Scientist: The target is an SRPBCC family protein from Bacteroidota: MSNTNYFKELQIAVSPNVVFKVITTEIDKWWTVHSNVANKLNDRLTVRFGETTVKEMLITELEENQNLTWKVTKAFIDIKELSKKDEWVNTEIKWTIKATDKGSQINFVHIGLTSEFECYNACKGGWNFFLNSLKQYLETGKGNPYIPE

The starting binder is a 70-residue minibinder: NSLEELTQRVGLRYFTGAIDIDEFVDAIDEFSDEEVERILRIIKKQFELDDADYEYLKKLVKEARKKKRQ

Co-folded model of the target and the binder:
């Protein structure tokens, strides 16, 4: 039985500085329009989905164009089937960006998001989709962020 | 493709927690069983579900559709 953190590796056809800028200042283009710019150590990012689902992260590590860590400080995931709606709290989301011959490699890890969480299936699906949305936005200028009805 | 666009919207709402499984089933209520199977295959591709996650989602949708008919 794997107790592995959610992980995704992406090959992106743009340079690390563009990747970093998008992840920190254009979150509304690939993840959710209900978001804000967070591009400095100790900045706070809030993201919302629907009327009640909210996640708040603190930037705890940042090396421009290379590394970024979001520490989840608040979370309410309003899925009726979940008995635990705050499982993201105290997890960490780590981005590592490395230059490659054809652009960048992103290594994405959500430390604490494992199959032991009730929310794992939903959150894994969400990350799979939105990391592809990020890749599409970076490479084509068109992402697929959450937009309210 | 309008089915793919609808599926993406509904799937996003479900996987982000904006709607639950009952609301997901409500959003696709107009579709036949065969069309729902196609919608679930589109979701498998769009959200990169492995076989286990895909079978779990199929089970949830089937149970919720059956419950709605009662």
């Amino acid at each position: 039985m794997s107790n592995t953190n959610y992980f995704k590796e992406l090959q992106i056809a743009v340079s690390p500085n563009v990747v970093f800028k998008v992840i920190t200042t254009e979150i509304d283009k690939w993840w959710t329009v209900h978001s804000n710019v967070a591009n400095k150590l100790n900045d706070r990012l809030t993201v919302r989905f629907g009327e009640t689902t909210v996640k708040e992260m603190l930037i705890t590590e940042l090396e421009e164009n290379q590394n970024l860590t979001w520490k989840v400080t608040k979370a309410f995931i309003d899925i009726k089937e979940l008995s635990k709606k705050d499982e993201w709290v105290n997890t960490e989301i780590k981005w590592t960006i490395k230059a490659t011959d054809k652009g960048s490699q992103i290594n994405f890890v959500h430390i604490g998001l494992t199959s032991e969480f009730e929310c794992y299936n939903a959150c894994k699906g969400g990350w799979n989709f939105f990391l592809n949305s990020l890749k599409q936005y970076l490479e084509t200028g068109k992402g697929n962020p959450y937009i309210p009805e | 493709n309008s089915l793919e666009e609808l599926t993406q919207r509904v799937g996003l709402r479900y996987f982000t927690g904006a709607i639950d499984i009952d609301e997901f089933v409500d959003a696709i209520d107009e579709f036949s069983d065969e069309e729902v199977e196609r919608i679930l295959r589109i979701i498998k591709k769009q959200f990169e579900l492995d076989d286990a996650d895909y079978e779990y989602l199929k089970k949830l949708v089937k149970e919720a559709r059956k419950k709605k008919r009662q």

Where do they meet?

Colleague: Binder helix 1 lies against target F129, F130 and F49, and the following loop reaches target Y146 and K80. Binder helix 3 meets the target helix around G125 and N128, and acidic residues just beyond it pair with target K8 and K124. All structures and binding outcomes here come from computation, not measurement.

Scientist: Could E48S give the binder a tighter predicted hold?

Colleague: No, a looser one. Binder E48, in the loop after helix 3, forms a salt bridge with target K8, rests on target N128 and makes a backbone hydrogen bond to it. The mutant has no reliable pose. Serine is short and neutral, so losing the charge pair is a plausible cause.

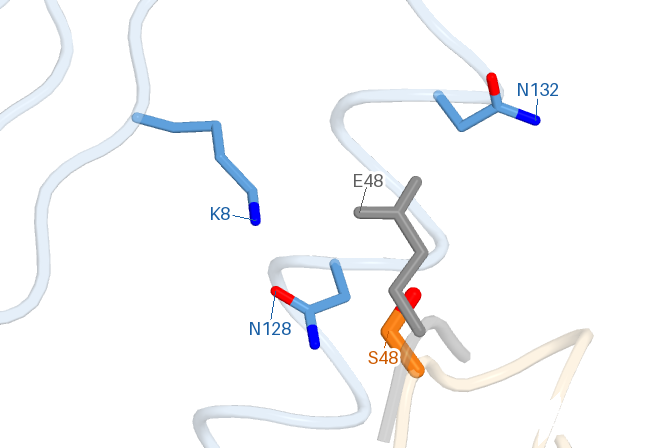
E48S near target K8, N128 and N132, with the old side chain gray, the new one orange and target residues blue. Only one of the repeated predictions is pictured each time, with dashes for its possible hydrogen bonds; the discussion ignores those that don't recur across predictions.

Scientist: How does L12F fare against the baseline?

Colleague: Far worse, in the prediction. Binder L12, on helix 1, nestles against target F129 and F130, whereas the mutant cannot be placed with confidence. Phenylalanine is also hydrophobic, but its broad, rigid ring may not fit there.

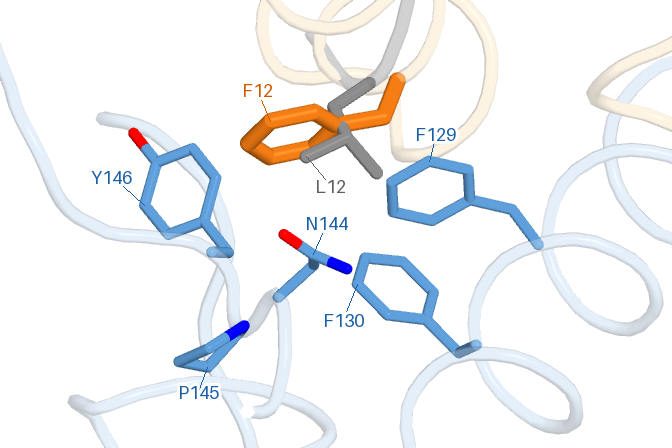
L12F near target F129, F130 and Y146.

Scientist: Would L12E+D20K+F47W+E48N lose grip in the model?

Colleague: Yes, its predicted grip loosens greatly, and no clear pose remains. The edits put a carboxylate by target F129 and F130, turn binder D20's attraction to target K80 into likely repulsion, enlarge the ring lying on target G125 and remove the acid facing target K8. Any could contribute.

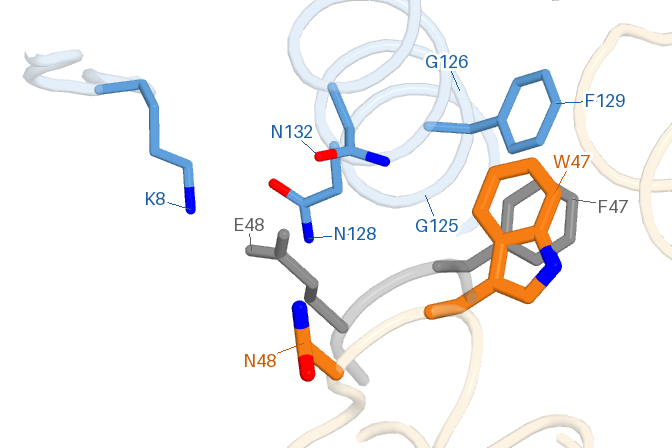
F47W and E48N near target K8, G125, N128 and F129.

Scientist: With R13Y+G17L+I21H+D50Q, do we lose predicted affinity?

Colleague: Yes, it falls steeply. Binder R13 and D50 form salt bridges with target E149 and K124, which tyrosine and glutamine cannot. Binder G17 and I21 only graze the target. The mutant's placement is uncertain, and the edits cannot be judged separately.

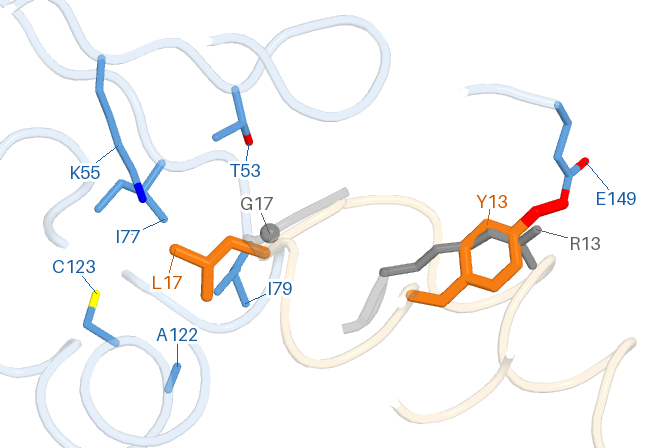
G17L and R13Y near target T53, I79 and E149.

Scientist: Q8N+R13K+E48Y+D50Y: good idea or bad idea for binding?

Colleague: Bad idea; predicted binding drops, with no dependable pose. Binder Q8, on helix 1, hydrogen-bonds to target N144, which asparagine may be too short to reach. Position 13 stays positive, but the tyrosines remove the acids facing target K8 and K124. No single edit can be blamed.

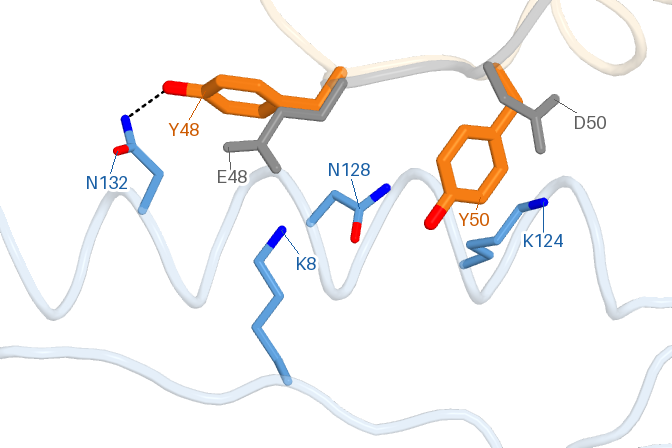
E48Y and D50Y near target K8, K124 and N128.

Scientist: Could D53V tighten the modelled hold?

Colleague: No, it stays similar. Binder D53, on helix 4, pairs with target K124. Valine gives that up and leans on target N121, while binder D50 also loses its bridge to that lysine. The new packing may compensate, or these bridges may be worth little. The starting design remains the baseline.

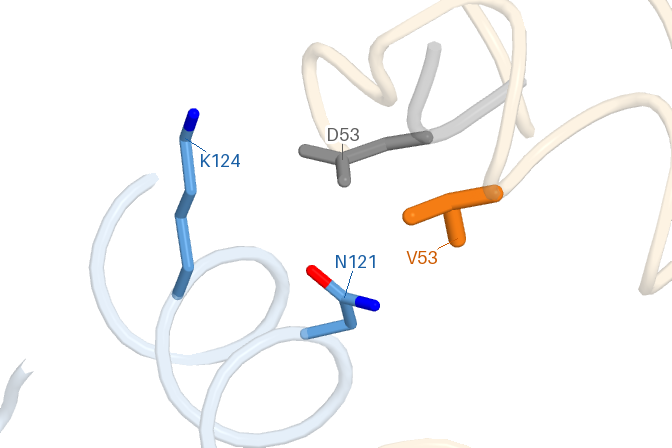
D53V near target N121 and K124.

Scientist: How does A18R compare with the baseline?

Colleague: It is predicted to fare worse. Binder A18, in the loop after helix 1, tucks its methyl group against target Y146. With arginine, no trustworthy pose emerges. A long, charged chain is probably hard to accommodate there.

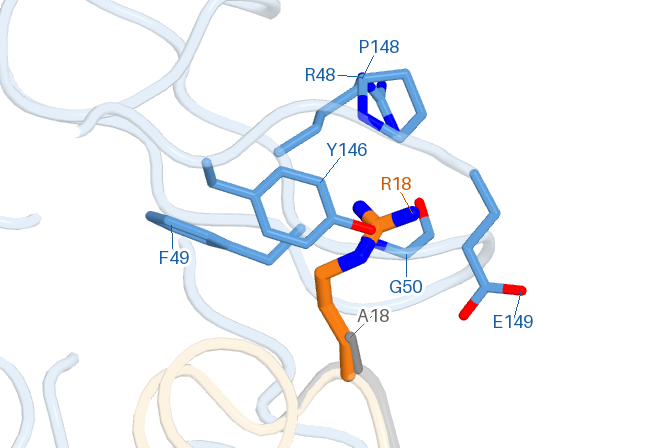
A18R, laid onto the earlier design's pose, near target F49, Y146 and E149.

Scientist: Would I21K be expected to lose grip?

Colleague: No, its predicted grip stays about the same. Binder I21, at the start of helix 2, just brushes target E81. Lysine makes fuller contact but no salt bridge, despite the opposite charges. The baseline is unchanged.

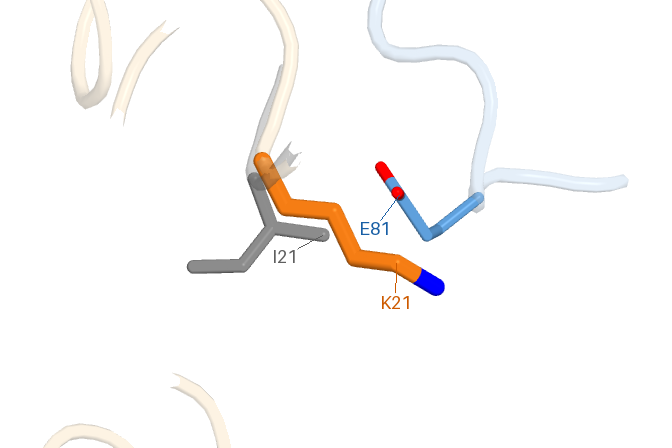
I21K beside target E81.

Scientist: If we make Q8R+L12S+A18L+E48L, does computed affinity suffer?

Colleague: Yes, it falls sharply, and the pose becomes uncertain. Serine offers target F129 and F130 little surface, the leucine at binder position 18 adds bulk by target Y146, and the other cannot pair with target K8. Arginine's effect near target N144 is obscured by these changes.

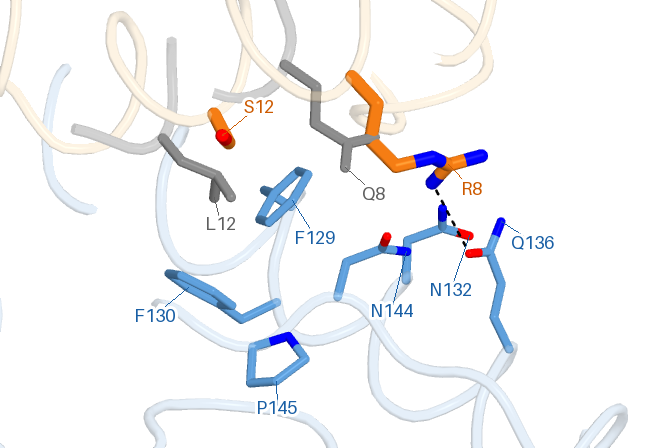
Q8R and L12S near target F129, F130 and N144.

Scientist: Is T16V a good idea or a bad one?

Colleague: Good idea; predicted affinity rises. Binder T16, at the end of helix 1, sits against target F49 and F130. Valine keeps both contacts and adds target Y146. It has nearly the same shape, with a methyl replacing the hydroxyl, which probably suits these aromatic neighbors. This mutant becomes the baseline.

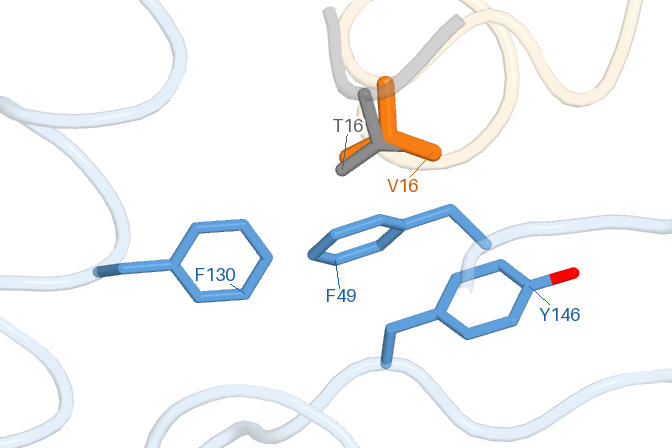
T16V among target F49, F130 and Y146.

Scientist: Could V16Y+I21R+E48R+D50H give a tighter hold?

Colleague: No, a much looser one is predicted, without a convincing pose. Tyrosine may overfill valine's place among the target's rings. Binder R48 and H50 replace the acids facing target K8 and K124, with arginine likely repelled. Their effects cannot be separated from that of I21R, near target E81.

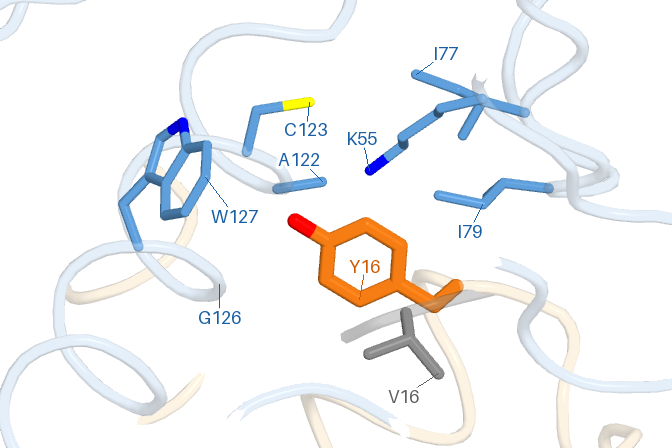
V16Y near target I79, A122, G126 and W127.

Scientist: How does A18F fare?

Colleague: Worse than the baseline, as modelled. The ring keeps alanine's contact with target Y146 and adds target F49 and G50, but binder V16 loses its packing against target F49, F130 and Y146. As with arginine, bulk here seems disruptive, in this case at a neighbor's expense.

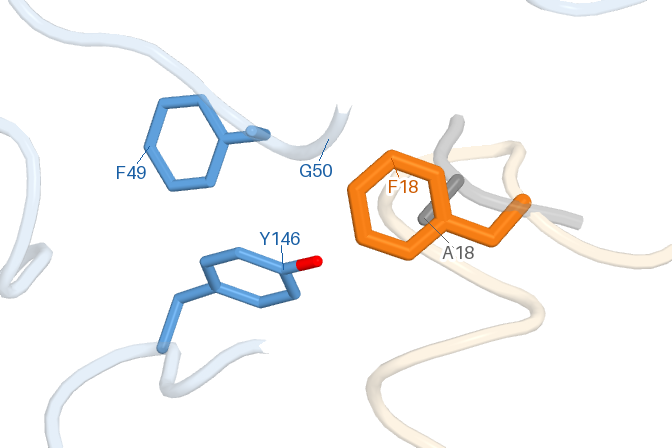
A18F near target F49, G50 and Y146.

Scientist: Would Q8L+D20M+F47E+E48I lose grip?

Colleague: Yes, its predicted grip loosens severely, leaving no credible pose. The new side chains cannot make the hydrogen bond to target N144 or the salt bridges to target K80 and K8. An acid also replaces the binder ring covering target G125 and F129. Which loss matters most is unresolved.

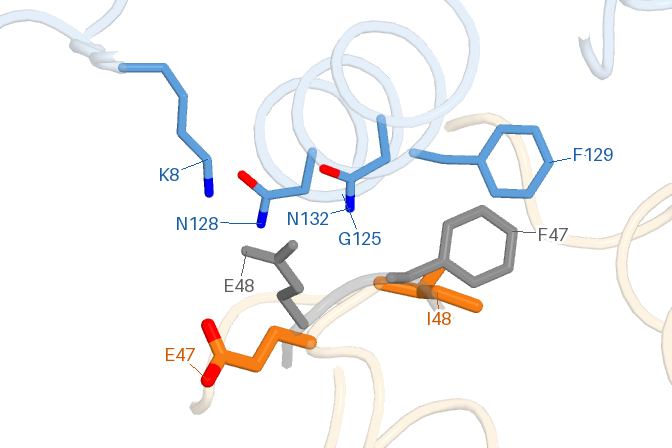
E48I and F47E, laid onto the earlier design's pose, near target K8, G125, N128 and F129.

Scientist: If we make D53E, do we lose affinity?

Colleague: No, we are predicted to gain it. In this baseline, binder D53 touches and hydrogen-bonds to target N121 and pairs with target K124. Glutamate keeps the packing and salt bridge, but the hydrogen bond goes, as does binder D50's bridge. Longer reach may improve the geometry, though the contacts do not explain the gain. D53E joins T16V in the baseline.

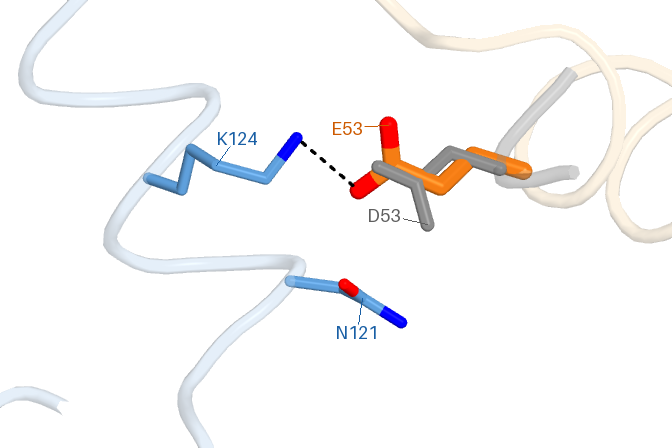
D53E near target N121 and K124.

Scientist: G17L: good or bad for binding?

Colleague: Bad; predicted binding drops a long way. Binder G17, just after helix 1, skims target D78 and I79. Leucine instead meets target F49 and Y146, while binder A18 picks up target I79 and binder V16 loses target Y146. The loop apparently shifts, perhaps because it needs glycine's small size or backbone freedom.

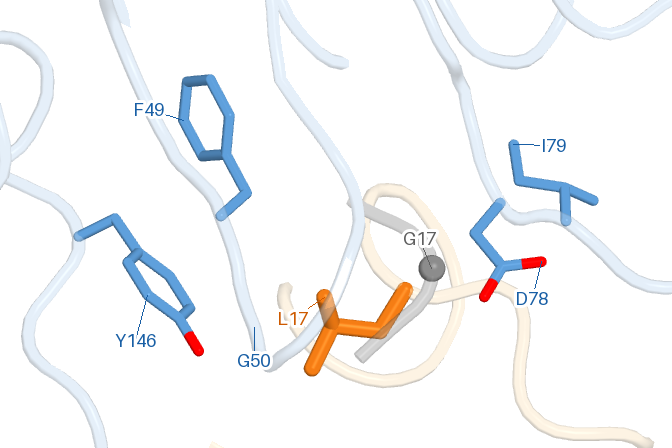
G17L near target F49, I79 and Y146.

Scientist: Could Q46L give a tighter hold?

Colleague: Yes, a tighter one is predicted. Binder Q46, on helix 3, lies against target F129 in this baseline, yet leucine hardly reaches it. The contacts offer no explanation, although leucine might stabilize the binder's own helix. Q46L is carried forward.

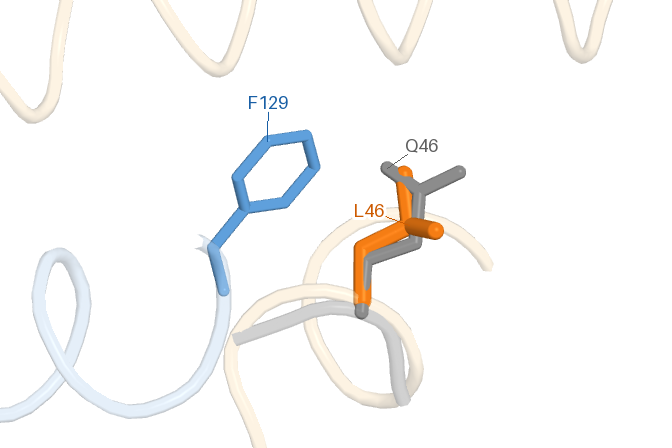
Q46L beside target F129.

Scientist: How does Q8R+L12K+V16G+Y56R fare against the baseline?

Colleague: It fares better in the prediction. Binder R8 rests on target F129 and N144, without glutamine's hydrogen bond. Binder K12 keeps leucine's contacts with target F129 and F130, trades target Y146 for P145, and hydrogen-bonds to that proline's backbone. Lysine can do both because it has a hydrocarbon stem and a polar tip.

Binder G16 gives up most of valine's packing, and binder R56, on helix 4, only grazes target N121. Meanwhile, binder R13 gains target Y146, binder F15 gains target A122, and binder G17's backbone hydrogen-bonds to target T53. Helix 1 may be settling differently, but no edit can take the credit alone. All four enter the baseline.

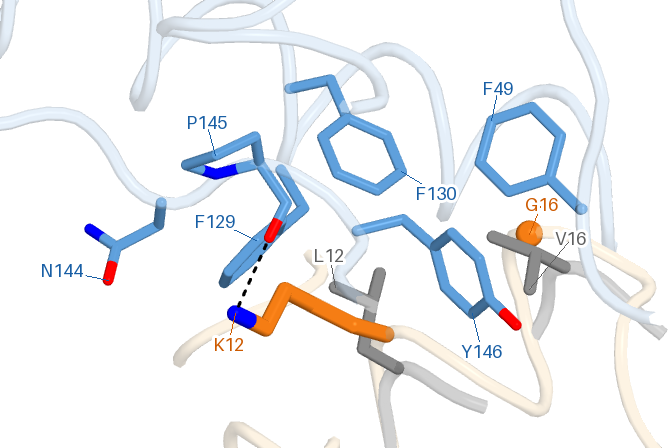
L12K and V16G near target F49, F129, F130 and P145.

Scientist: Would Y14T lose grip?

Colleague: Yes, its predicted grip loosens greatly. Binder Y14, on helix 1, makes only glancing contact with target I79 and E81, and threonine makes no lasting contact. That hardly accounts for such a drop. The ring may support the binder's fold, or threonine may weaken the helix. The baseline keeps Y14.

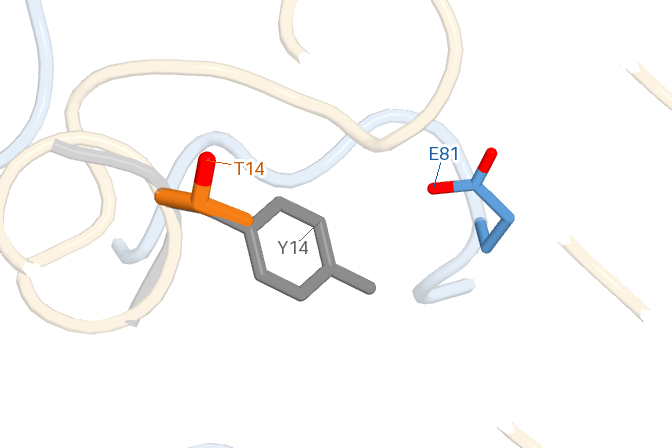
Y14T near target E81.

Scientist: Which design comes out best overall?

Colleague: The one carrying Q8R+L12K+T16G+Q46L+D53E+Y56R, predicted to bind far better than the start, with a confidently modelled interface. Its sequence is: NSLEELTRRVGKRYFGGAIDIDEFVDAIDEFSDEEVERILRIIKKLFELDDAEYERLKKLVKEARKKKRQ

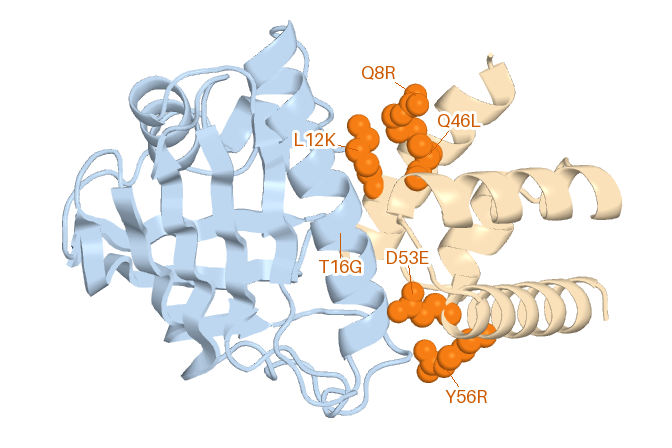
The final complex, with the target pale blue, the binder pale orange and side chains that differ from the start as orange spheres.

Scientist: What does this target want from a binder?

Colleague: The predictions favor covering target F129 and F130 without crowding them. Binder position 12 takes leucine or, alongside the accompanying edits, a lysine that also reaches the backbone of target P145. Binder R8 and F47 cover target F129 too, while binder R13 and F15 meet target Y146 and A122, though these roles are not tested singly.

The end of helix 1 and its loop should stay small: valine at binder position 16, or glycine in the final combination, then G17 and A18. Around the rim, the predictions favor acids facing target lysines, most clearly binder E48 opposite target K8 and binder E53 opposite target K124. Binder D20, D22 and D50 add further charge pairs in the model.

They also favor keeping binder Y14 and L46, for reasons the contacts leave open. Avoid phenylalanine at binder position 12, bulk at 17 or 18, and removing the acid at 48. Extra contacts alone are a poor guide, since they can displace existing ones.